Q: What are the sequences, and where does the binder sit? Target, ClpS: MSEDDKSPRRIKPDRDGQTAVLDRPKLKRPPLYKVILLNDDYTTQEFVVLILRKFFQKNMEQSIELMRAVHNTGRGVAGVYPYDIAVTKVKQVENLAQQFEMPLRLTIEAE
Starting antibody Fv, heavy chain (HC) and light chain (LC): VH: EVQLVESGGGLVQPGGSLRLSCAASGFTSKVFEAHWVRQAPGKGLEWVAYILSGIDWLSYADSVKGRFTISADTSKNTAYLQMNSLRAEDTAVYYCARPGLRPRRDQSGGLYYWGQGTLVTVSS VL: DIQMTQSPSSLSASVGDRVTITCRASQSIYDSLAWYQQKPGKAPKLLIYSASSLQSGVPSRFSGSRSGTDFTLTISSLQPEDFATYYCQQYLVLDLLTFGQGTKVEIK

The predicted pose of the binder on its target:
């Protein structure tokens, strides 16, 4: 029997002659994480709008509003994702910021 | 010592194609970013297209979308504008331009760097 | 798209005059506005960025200001080399830039 079998959750009666109602394992929802933009005095407003549009699927109005919220309050939630996706988005944005010599930082918090 | 030089302009018939180049020198950036801006004779400036090659982001003005394609070869520090299905209203001087996005060095904001332009004439 | 409405479309002035050109954004762009000067046959030249910051090498007679979505370029005492066309341009949305229509400043 292949160890990489992705077989459906099929129930087969056993030899004891009774069809059991097999409890399907309960799917656990993955924990979700906020991706947080942090304000600084050097990252340009234009760059924040750009990354929100490209990496966080915000439209023009949403990106401008969120950029402004980060400026006014010091932080803002760019999106909420499963951990692996949140980490990937942080890495992509911080890598681009570094290439543009901007000190933009992002953090991840459990929801 | 930073320079942008456009080339590839010329006379072409309607429906024809032309490829413009924008060679950059003196830039040390790890990403390549460029705009194309055009100006019809006696008219104002019109933004045409944008590329940020590090993340493969492209954008176009509605007037050229589907007909023009922006690209870059970062190994040559060169941006390109492939213009297909040309129309008389595409007649213009085409500039390449780049913003100053590095506040500590280039004085960020606006289009600081411009080439001298290359003329495209679309006429029968 | 963010539209930039520039006025006047042209003006006539004498050397020494104070010249004021205005530009209105269709929505808030904060300070992400640039002013350019263009002389015939030449590429545009950046004068002002961030609404009011003077680009290096630009004479101090040029200044920019903002009130809400209204932006003003002022030349305090017009010089012969200032006869040109001037453009405003928003750059808050870097991949959808827009220019004003231009203002031609001519000799009276």
């Amino acid at each position: 029997m292949s160890e990489d079998d992705k077989s459906p959750r099929r129930i087969k009666p056993d030899r004891d002659g009774q069809t059991a109602v097999l409890d399907r394992p309960k799917l656990k929802r993955p924990p979700l994480y906020k991706v947080i933009l942090l304000n600084d005095d050097y990252t340009t407003q234009e760059f924040v709008v750009l990354i929100l549009r490209k990496f966080f699927q915000k439209n023009m109005e949403q990106s401008i509003e969120l950029m402004r919220a980060v400026h006014n309050t010091g932080r803002g939630v760019a999106g909420v994702y499963p951990y692996d996706i949140a980490v990937t988005k942080v890495k992509q944005v911080e890598n681009l910021a570094q290439q543009f010599e901007m000190p933009l930082r992002l953090t991840i918090e459990a929801e | 010592e930073v320079q942008l030089v456009e080339s590839g302009g010329g006379l072409v018939q309607p429906g024809g194609s032309l490829r413009l180049s924008c060679a950059a020198s003196g830039f040390t950036s790890k990403v390549f970013e460029a705009h194309w801006v055009r100006q019809a004779p006696g008219k104002g400036l019109e933004w045409v297209a944008y590329i940020l090659s590090g993340i493969d982001w492209l954008s176009y003005a509605d007037s050229v979308k589907g007909r023009f394609t922006i690209s870059a070869d970062t190994s040559k520090n060169t941006a390109y504008l492939q213009m297909n299905s040309l129309r008389a209203e595409d007649t213009a001087v085409y500039y390449c331009a780049r913003p100053g996005l590095r506040p500590r060095r280039d004085q960020s904001g606006g289009l600081y760097y411009w080439g001298q332009g290359t003329l495209v004439t679309v006429s029968s | 798209d963010i539209q930039m409405t520039q006025s006047p479309s042209s003006l006539s002035a004498s050397v020494g005059d104070r010249v004021t050109i205005t530009c209105r954004a269709s929505q808030s762009i904060y300070d992400s506005l640039a002013w350019y000067q263009q002389k015939p046959g030449k590429a545009p030249k950046l004068l002002i960025y961030s609404a009011s910051s003077l680009q290096s090498g630009v004479p101090s007679r040029f200044s920019g200001s903002r009130s809400g979505t209204d932006f003003t370029l002022t030349i305090s005492s017009l010089q012969p080399e200032d006869f040109a066309t001037y453009y405003c341009q928003q750059y808050l949305v870097l991949d959808l830039l827009t220019f004003g229509q231009g203002t031609k400043v001519e000799i009276k």

A: The target is the bacterial adapter protein ClpS, which hands certain substrates to the ClpAP protease. Structures and binding effects here are all computed, not measured, and may be mistaken. Numbering runs sequentially along each chain shown, so it isn't a standard antibody scheme.

The site is mostly helical. In the starting model, HC Val31, Leu52 and Leu101 lie against target Phe100, while HC Ile55 and Trp57 cover the stretch around target Lys54. The light chain sits over target Gln45, Glu46, Val49, Ile64 and Met67, and LC Asp95 forms a salt bridge with target Arg53. The surface is thus greasy patches interspersed with charge. This start is the first baseline.

Q: The first design combines LC Tyr30Asp and LC Leu92Gly. What do those residues do?

A: LC Tyr30 rests on target Met67 and Arg68, and LC Leu92 on target Gln45, Val49 and Ile64. The design is predicted to bind far more weakly, so the baseline stands. The model doesn't settle on a trustworthy arrangement, so the new contacts can't be read. A likely reason is that both swaps remove bulky side chains that cover nonpolar target surface.

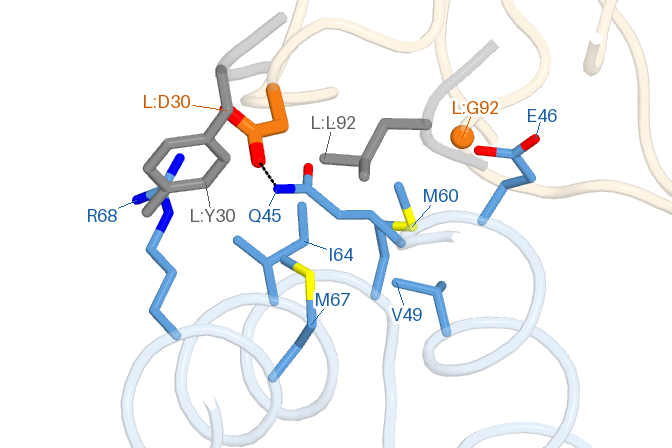
Close-up of LC Tyr30Asp and Leu92Gly, with the old side chains in gray, the new ones in orange and target residues Gln45, Glu46, Val49, Met60, Ile64, Met67 and Arg68 in blue. Each close-up shows one of several predicted models, with close polar atoms joined by dashes; the text counts only contacts that most of the models share.

Q: Next come HC Trp57Phe, HC Leu101Met and LC Leu92Tyr, together. How do they do?

A: HC Trp57 covers target Leu50, Arg53 and Lys54, HC Leu101 touches target Phe100, and LC Leu92 fills the same role as before. In silico, this design underperforms the baseline by a wide margin and isn't kept. Again the predicted placement is too uncertain to interpret. Tyrosine is larger and more polar than leucine, which may suit Val49 and Ile64 poorly, but the three swaps can't be separated.

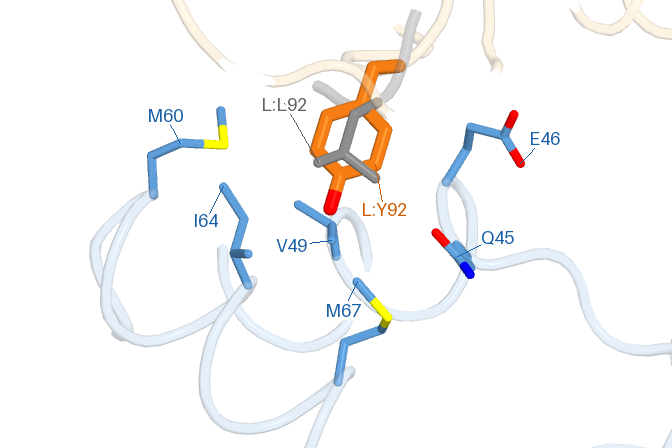
Close-up of LC Leu92Tyr near target residues Gln45, Glu46, Val49, Met60, Ile64 and Met67.

Q: What about HC Val31Tyr, HC Pro103Glu and LC Leu94Phe?

A: HC Val31 sits against target Gln99 and Phe100, LC Leu94 against target Glu46 and Leu50, and HC Pro103 has no lasting contact. The prediction puts this design far behind, and the baseline is unchanged. Tyr31 and Phe94 keep their predecessors' contacts, and Glu103 makes none. Elsewhere, HC Ile55 leaves target Phe55, LC Ser32 no longer rests on target Glu46, and LC Val93 leaves target Arg53. The bulkier rings may be disturbing their neighbours.

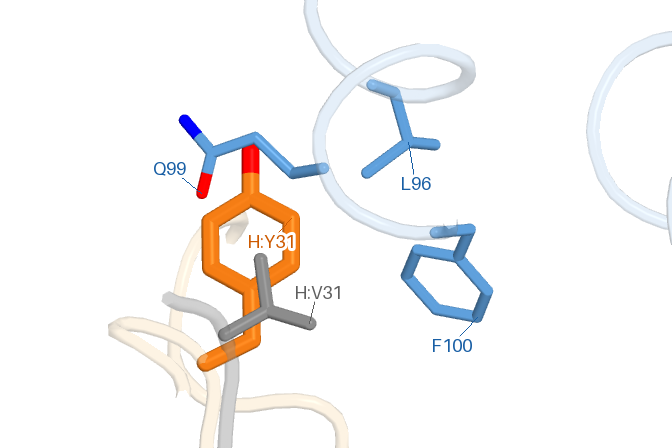
Close-up of HC Val31Tyr beside target residues Leu96, Gln99 and Phe100.

Q: Now HC Trp57Glu with HC Arg105Gly. Does a negative charge help near target Arg53 and Lys54?

A: HC Trp57 already lies over both of them and over Leu50, while HC Arg105 only grazes target Glu101. The design scores far below the baseline, which stays in place. No dependable pose emerges, so it is unclear whether Glu57 pairs with either positive residue. Whatever charge offers, the swap gives up a broad aromatic surface, and the loss of Arg105 may also matter.

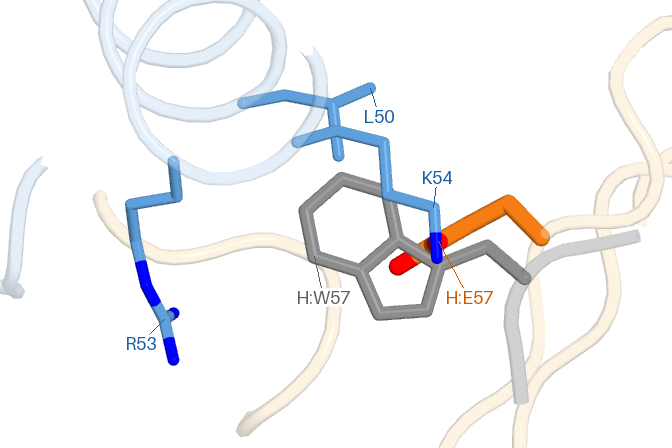
Close-up of HC Trp57Glu with target residues Leu50, Arg53 and Lys54.

Q: The next design carries HC Pro103Val and LC Tyr91Asn. What is at stake?

A: HC Pro103 makes no steady contact, whereas LC Tyr91 lies against target Glu46. This one is predicted to bind more weakly, a clear loss though not a drastic one, and the baseline remains. Asn91 only brushes Glu46, and LC Ser32 loses its hydrogen bond to that residue. HC Arg105 now reaches target Asp41, and Val103 still touches nothing. The smaller, non-aromatic Asn91 probably covers Glu46 less well.

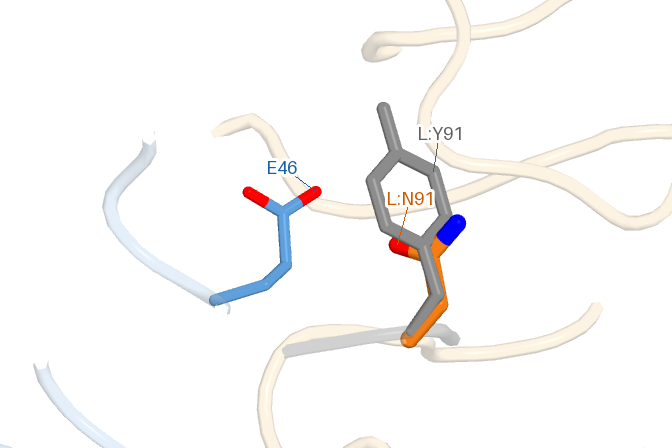
Close-up of LC Tyr91Asn and target residue Glu46.

Q: Then HC Val31Ser, HC Arg105Lys and LC Tyr91Leu. Could new polar contacts pay off?

A: The old residues are HC Val31 on target Gln99 and Phe100, HC Arg105 just reaching Glu101, and LC Tyr91 on Glu46. The result falls far behind in the prediction, so nothing carries forward. Yet there are gains: Ser31 hydrogen-bonds to target Gln99, and Lys105 hydrogen-bonds to Asn39 and His71, pairs backbone to backbone with Asp41, and lies along Asp41, Tyr42, Thr43 and His71. Leu91 hardly meets Glu46. The new polar contacts apparently don't repay the lost nonpolar and aromatic packing.

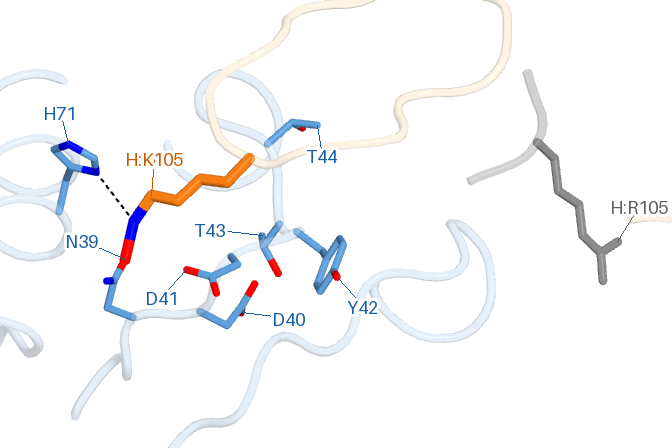
Close-up of HC Arg105Lys, with the old binder laid onto the new pose, near target residues Asn39, Asp40, Asp41, Tyr42, Thr43, Thr44 and His71.

Q: How does HC Lys30Arg with HC Trp57Phe compare?

A: HC Lys30 skims target Gln99, and HC Trp57 covers target Leu50, Arg53 and Lys54. The design comes out level with the baseline, which is retained. Arg30 skims Gln99 just as lysine does, and Phe57 stays on Leu50 and Lys54 but leaves Arg53. A smaller aromatic ring seems enough at position 57, and arginine preserves the positive charge at 30.

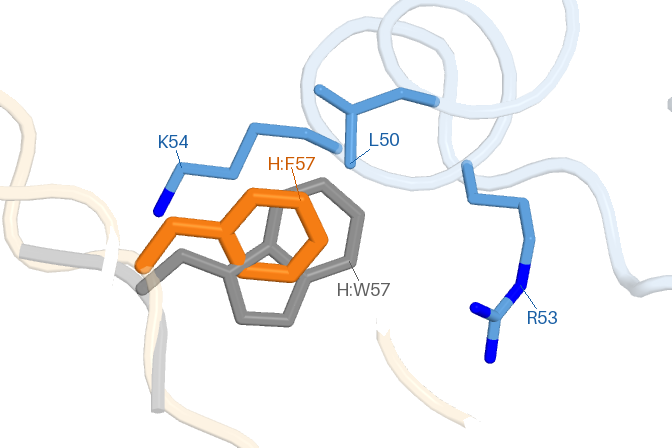
Close-up of HC Trp57Phe with target residues Leu50, Arg53 and Lys54.

Q: And LC Tyr30Lys, LC Tyr91Met and LC Leu94Phe?

A: LC Tyr30 covers target Met67 and Arg68, LC Tyr91 meets Glu46, and LC Leu94 lies on Glu46 and Leu50. Predicted binding is much weaker, and the baseline holds. Lys30 only grazes target Gln45 and His71, Met91 scarcely touches Glu46, and Phe94 keeps both of its contacts. HC Arg105 also gains contact with Asp41. Lysine at 30 brings a positive charge near target Arg68 and loses the aromatic ring, a plausible part of the drop.

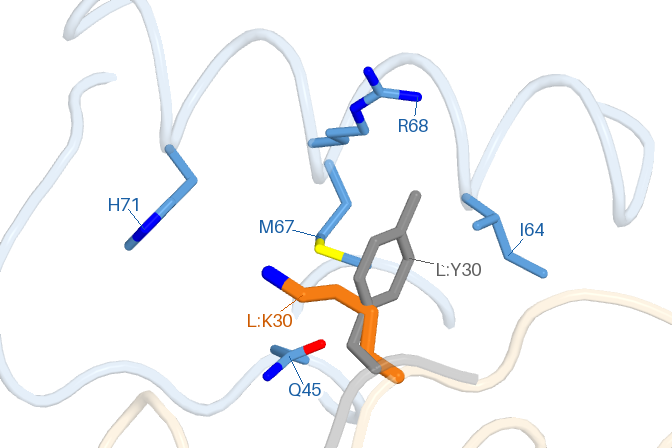
Close-up of LC Tyr30Lys with target residues Gln45, Ile64, Met67, Arg68 and His71.

Q: What if LC Leu92 becomes much larger, as LC Leu92Trp, alongside HC Arg105Asn?

A: LC Leu92 sits on target Gln45, Val49 and Ile64, and HC Arg105 barely meets Glu101. This design scores far below the baseline and is dropped. Trp92 lies on Gln45, Glu46, Val49 and Met67 but leaves Ile64, and Asn105 has no steady contact. LC Asp95 gains a salt bridge with target Lys54, while HC Val31 leaves Phe100, HC Ile55 leaves Lys54 and HC Trp57 leaves Arg53. The larger Trp92 may force the heavy chain to shift.

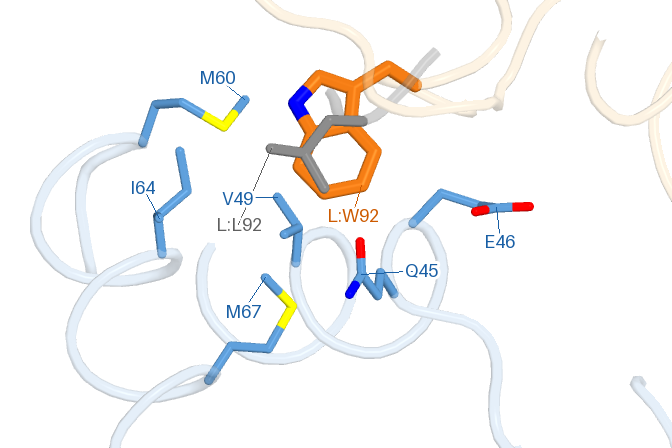
Close-up of LC Leu92Trp among target residues Gln45, Glu46, Val49, Met60, Ile64 and Met67.

Q: Next are HC Gly54Ser, HC Gln107Tyr and LC Leu94Val. What do the old residues contribute?

A: HC Gly54 and Gln107 have no lasting contact, and LC Leu94 lies on target Glu46 and Leu50. The design outperforms the baseline in silico and becomes the new one. Ser54 hydrogen-bonds to target Gln99, Val94 keeps Leu94's contacts, and Tyr107 touches nothing steadily. HC Trp57 leaves Arg53. The added hydrogen bond may help, but no variant isolates it from the other swaps.

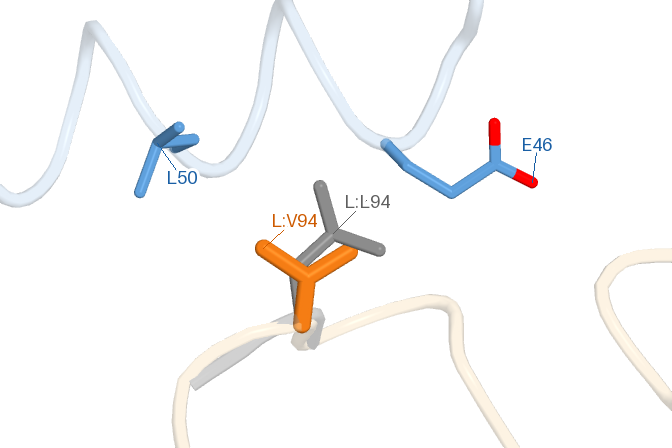
Close-up of LC Leu94Val with target residues Glu46 and Leu50.

Q: On this new baseline, what about HC Glu33Lys and HC Arg105Gly?

A: HC Glu33 now lies against target Phe100, and HC Arg105 against target Tyr42. The swaps leave the design far behind in the prediction, and the baseline is kept. Lys33 only skims Phe100, and Gly105 touches nothing steadily. Both changes thin out contact with the target's aromatic residues, though their shares of the loss are unknown.

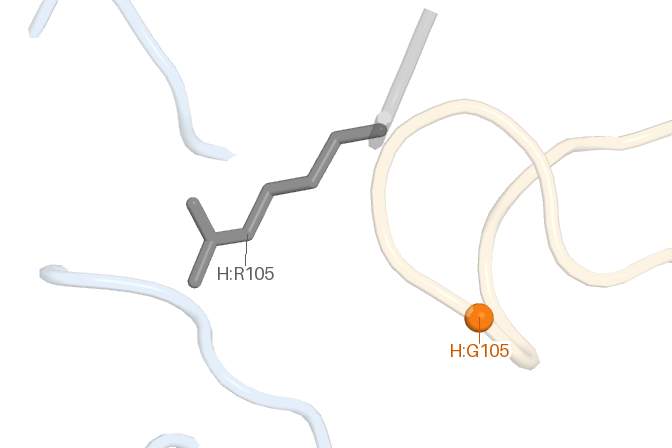
Close-up of HC Arg105Gly, with the old binder laid onto the new pose and no target residue close enough to be drawn.

Q: And HC Arg105Tyr with LC Leu92Ser?

A: HC Arg105 rests on target Tyr42, and LC Leu92 on Gln45, Val49 and Ile64. This pairing is predicted to bind far more weakly, so the baseline doesn't move. Tyr105 finds no steady contact, and Ser92 merely grazes Glu46, Val49 and Ile64, although HC Trp57 regains Arg53. Serine is small and polar, so it probably covers the nonpolar residues poorly.

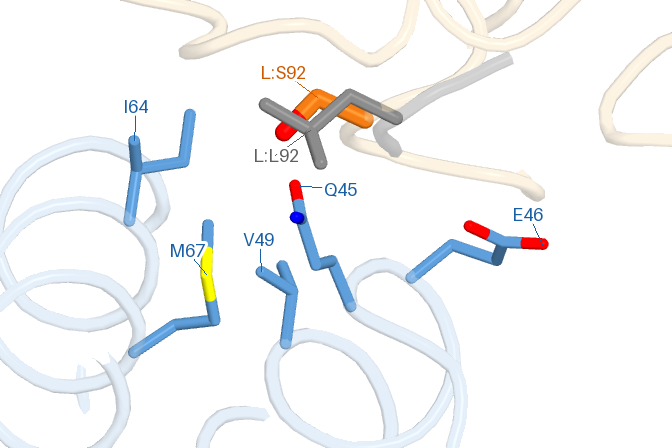
Close-up of LC Leu92Ser with target residues Gln45, Glu46, Val49, Ile64 and Met67.

Q: Now HC Gly109Phe and LC Asp95Glu. What is there to gain or lose?

A: HC Gly109 has no steady contact, while LC Asp95 holds a salt bridge with target Arg53. The design comes out ahead in the prediction and takes over as the baseline. Phe109 settles on target Glu46, Phe47, Leu50, Phe100 and Met102. Glu95 keeps the salt bridge and also lies against Arg53. HC Tyr107 now reaches Phe100, and LC Leu92 reaches Glu46. Phe109's nonpolar coverage is a likely contributor, but the two swaps aren't tested apart.

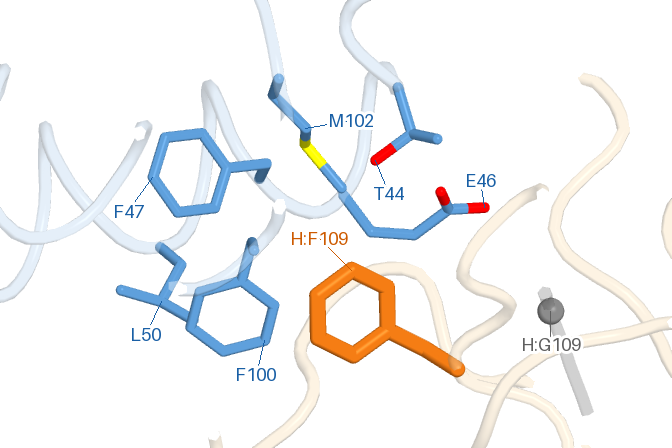
Close-up of HC Gly109Phe with target residues Thr44, Glu46, Phe47, Leu50, Phe100 and Met102.

Q: Does HC Phe32Tyr with HC Leu101Arg change much?

A: Neither HC Phe32 nor HC Leu101 has a steady target contact in this baseline. The outcome is essentially a tie, and the baseline stays. Tyr32 still touches nothing, but Arg101 forms a salt bridge with target Glu101, lies against it, and hydrogen-bonds to the backbone of Phe100. Such gains can be offset by the cost of stripping water from charged groups, which may be why they don't show.

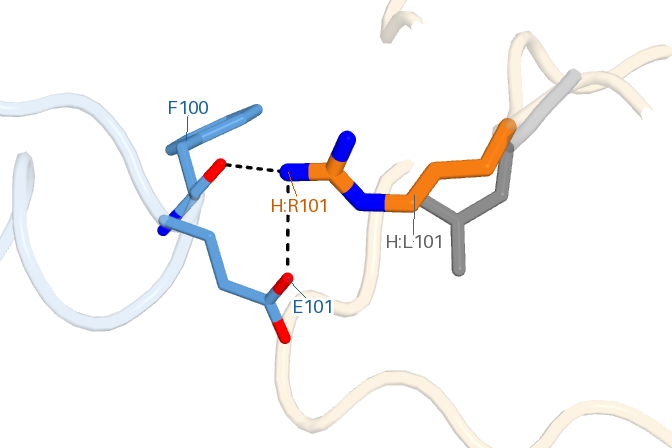
Close-up of HC Leu101Arg with target residues Phe100 and Glu101.

Q: What about LC Tyr30Trp, LC Leu92Ser and LC Leu96Phe?

A: LC Tyr30 covers target Gln45, Met67 and Arg68, LC Leu92 covers Gln45, Glu46, Val49 and Ile64, and LC Leu96 grazes Arg53 and Met60. The design underperforms heavily in silico and is set aside. Trp30 lies on Ile64 and Met67, Ser92 only grazes Glu46, and Phe96 has no steady contact. LC Ile2 also leaves Met60, and Glu95 no longer lies against Arg53. Losing leucine's nonpolar bulk at 92 is a probable factor, with the other swaps' shares unresolved.

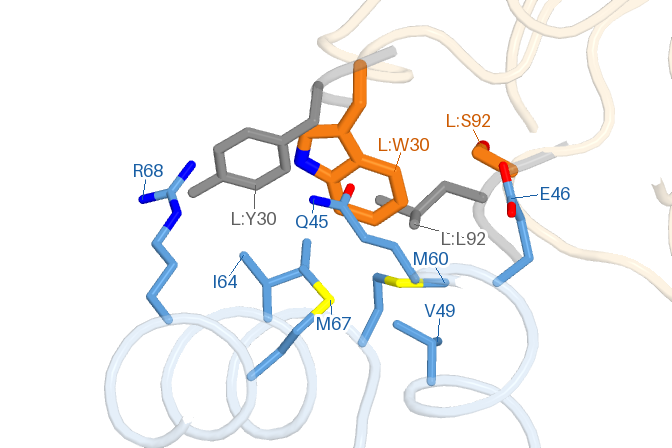
Close-up of LC Tyr30Trp and Leu92Ser with target residues Gln45, Glu46, Val49, Met60, Ile64, Met67 and Arg68.

Q: Then HC Phe109Tyr and LC Tyr30Ala?

A: HC Phe109 lies on target Glu46, Phe47, Leu50, Phe100 and Met102, and LC Tyr30 on Gln45, Met67 and Arg68. The pair scores plainly below the baseline, which survives. Tyr109 keeps Glu46 and Phe100 but leaves the other three, and Ala30 just brushes Gln45. Tyrosine's added polarity and alanine's small size both plausibly reduce nonpolar coverage.

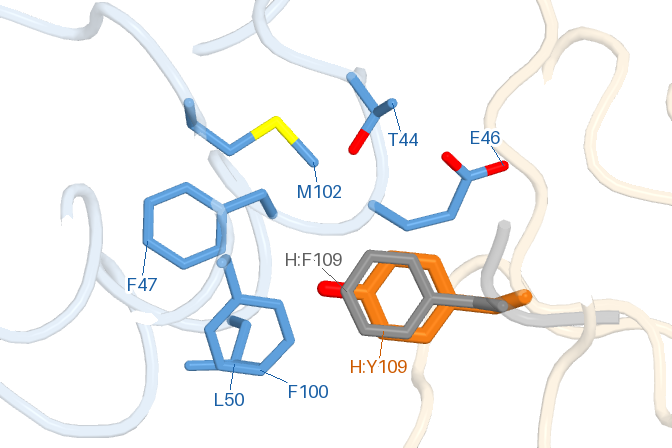
Close-up of HC Phe109Tyr with target residues Thr44, Glu46, Phe47, Leu50, Phe100 and Met102.

Q: And HC Val31Ile, HC Ile55Val and HC Trp57Phe?

A: HC Val31 covers target Gln99 and Phe100, HC Ile55 covers Lys54, Phe55 and Leu96, and HC Trp57 covers Leu50 and Lys54. Predicted binding is about equal to the baseline's, so the baseline is retained. Ile31 and Phe57 keep the old contacts. Val55 leaves Leu96 but stays on Lys54 and Phe55, with its backbone hydrogen-bonding to Lys54. HC Glu33 leaves Phe100 and LC Leu92 leaves Glu46. Swapping among similar nonpolar side chains appears to be tolerated here.

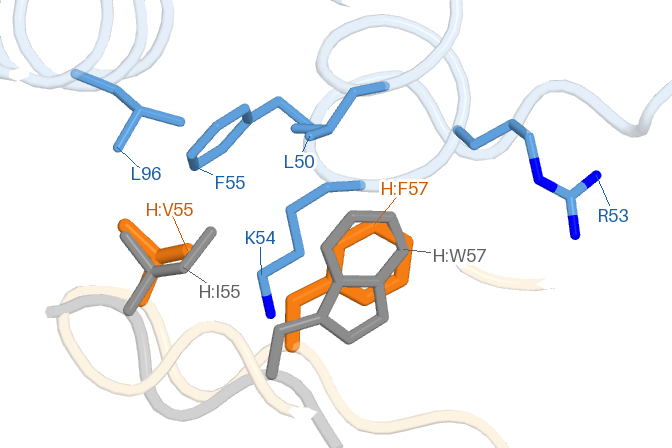
Close-up of HC Ile55Val and Trp57Phe with target residues Leu50, Arg53, Lys54, Phe55 and Leu96.

Q: Which design stands at the end?

A: The best is the one that brought in HC Gly109Phe and LC Asp95Glu, on top of HC Gly54Ser, HC Gln107Tyr and LC Leu94Val. It is predicted to bind more tightly than the start. Its sequences: VH: EVQLVESGGGLVQPGGSLRLSCAASGFTSKVFEAHWVRQAPGKGLEWVAYILSSIDWLSYADSVKGRFTISADTSKNTAYLQMNSLRAEDTAVYYCARPGLRPRRDYSFGLYYWGQGTLVTVSS VL: DIQMTQSPSSLSASVGDRVTITCRASQSIYDSLAWYQQKPGKAPKLLIYSASSLQSGVPSRFSGSRSGTDFTLTISSLQPEDFATYYCQQYLVVELLTFGQGTKVEIK

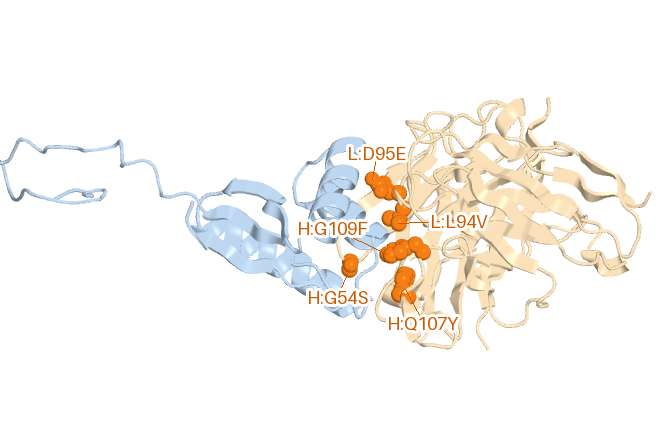
The whole final complex, with the target in pale blue, the binder in pale orange and the side chains that differ from the start as orange spheres.

Q: So what does this target want from a binder?

A: The predictions favor nonpolar cover over the helices, with charge placed sparingly. At LC 92, leucine is the safest choice: glycine, serine, tyrosine and tryptophan all appear in designs that fall far behind, though always beside other swaps. LC 30 and LC 91 favor tyrosine, with the same caveat. At LC 94, valine sits in an improved design, while phenylalanine appears only in losing ones.

On the heavy chain, position 57 favors a large aromatic, and phenylalanine can stand in for tryptophan; glutamate there is best avoided. Position 31 favors valine or isoleucine near target Phe100, and position 55 accepts isoleucine or valine. Phenylalanine at 109 looks useful for reaching target Phe47, Leu50 and Met102, and serine at 54 for meeting Gln99, though neither is proven alone.

For charge, an acidic residue at LC 95 suits target Arg53, and glutamate does at least as well as aspartate in the one combination tried. HC Arg105 is best left alone, since every design that replaces it loses, but its own role is never isolated. Above all, a new hydrogen bond or salt bridge is no guarantee of a gain, especially if it costs nonpolar cover.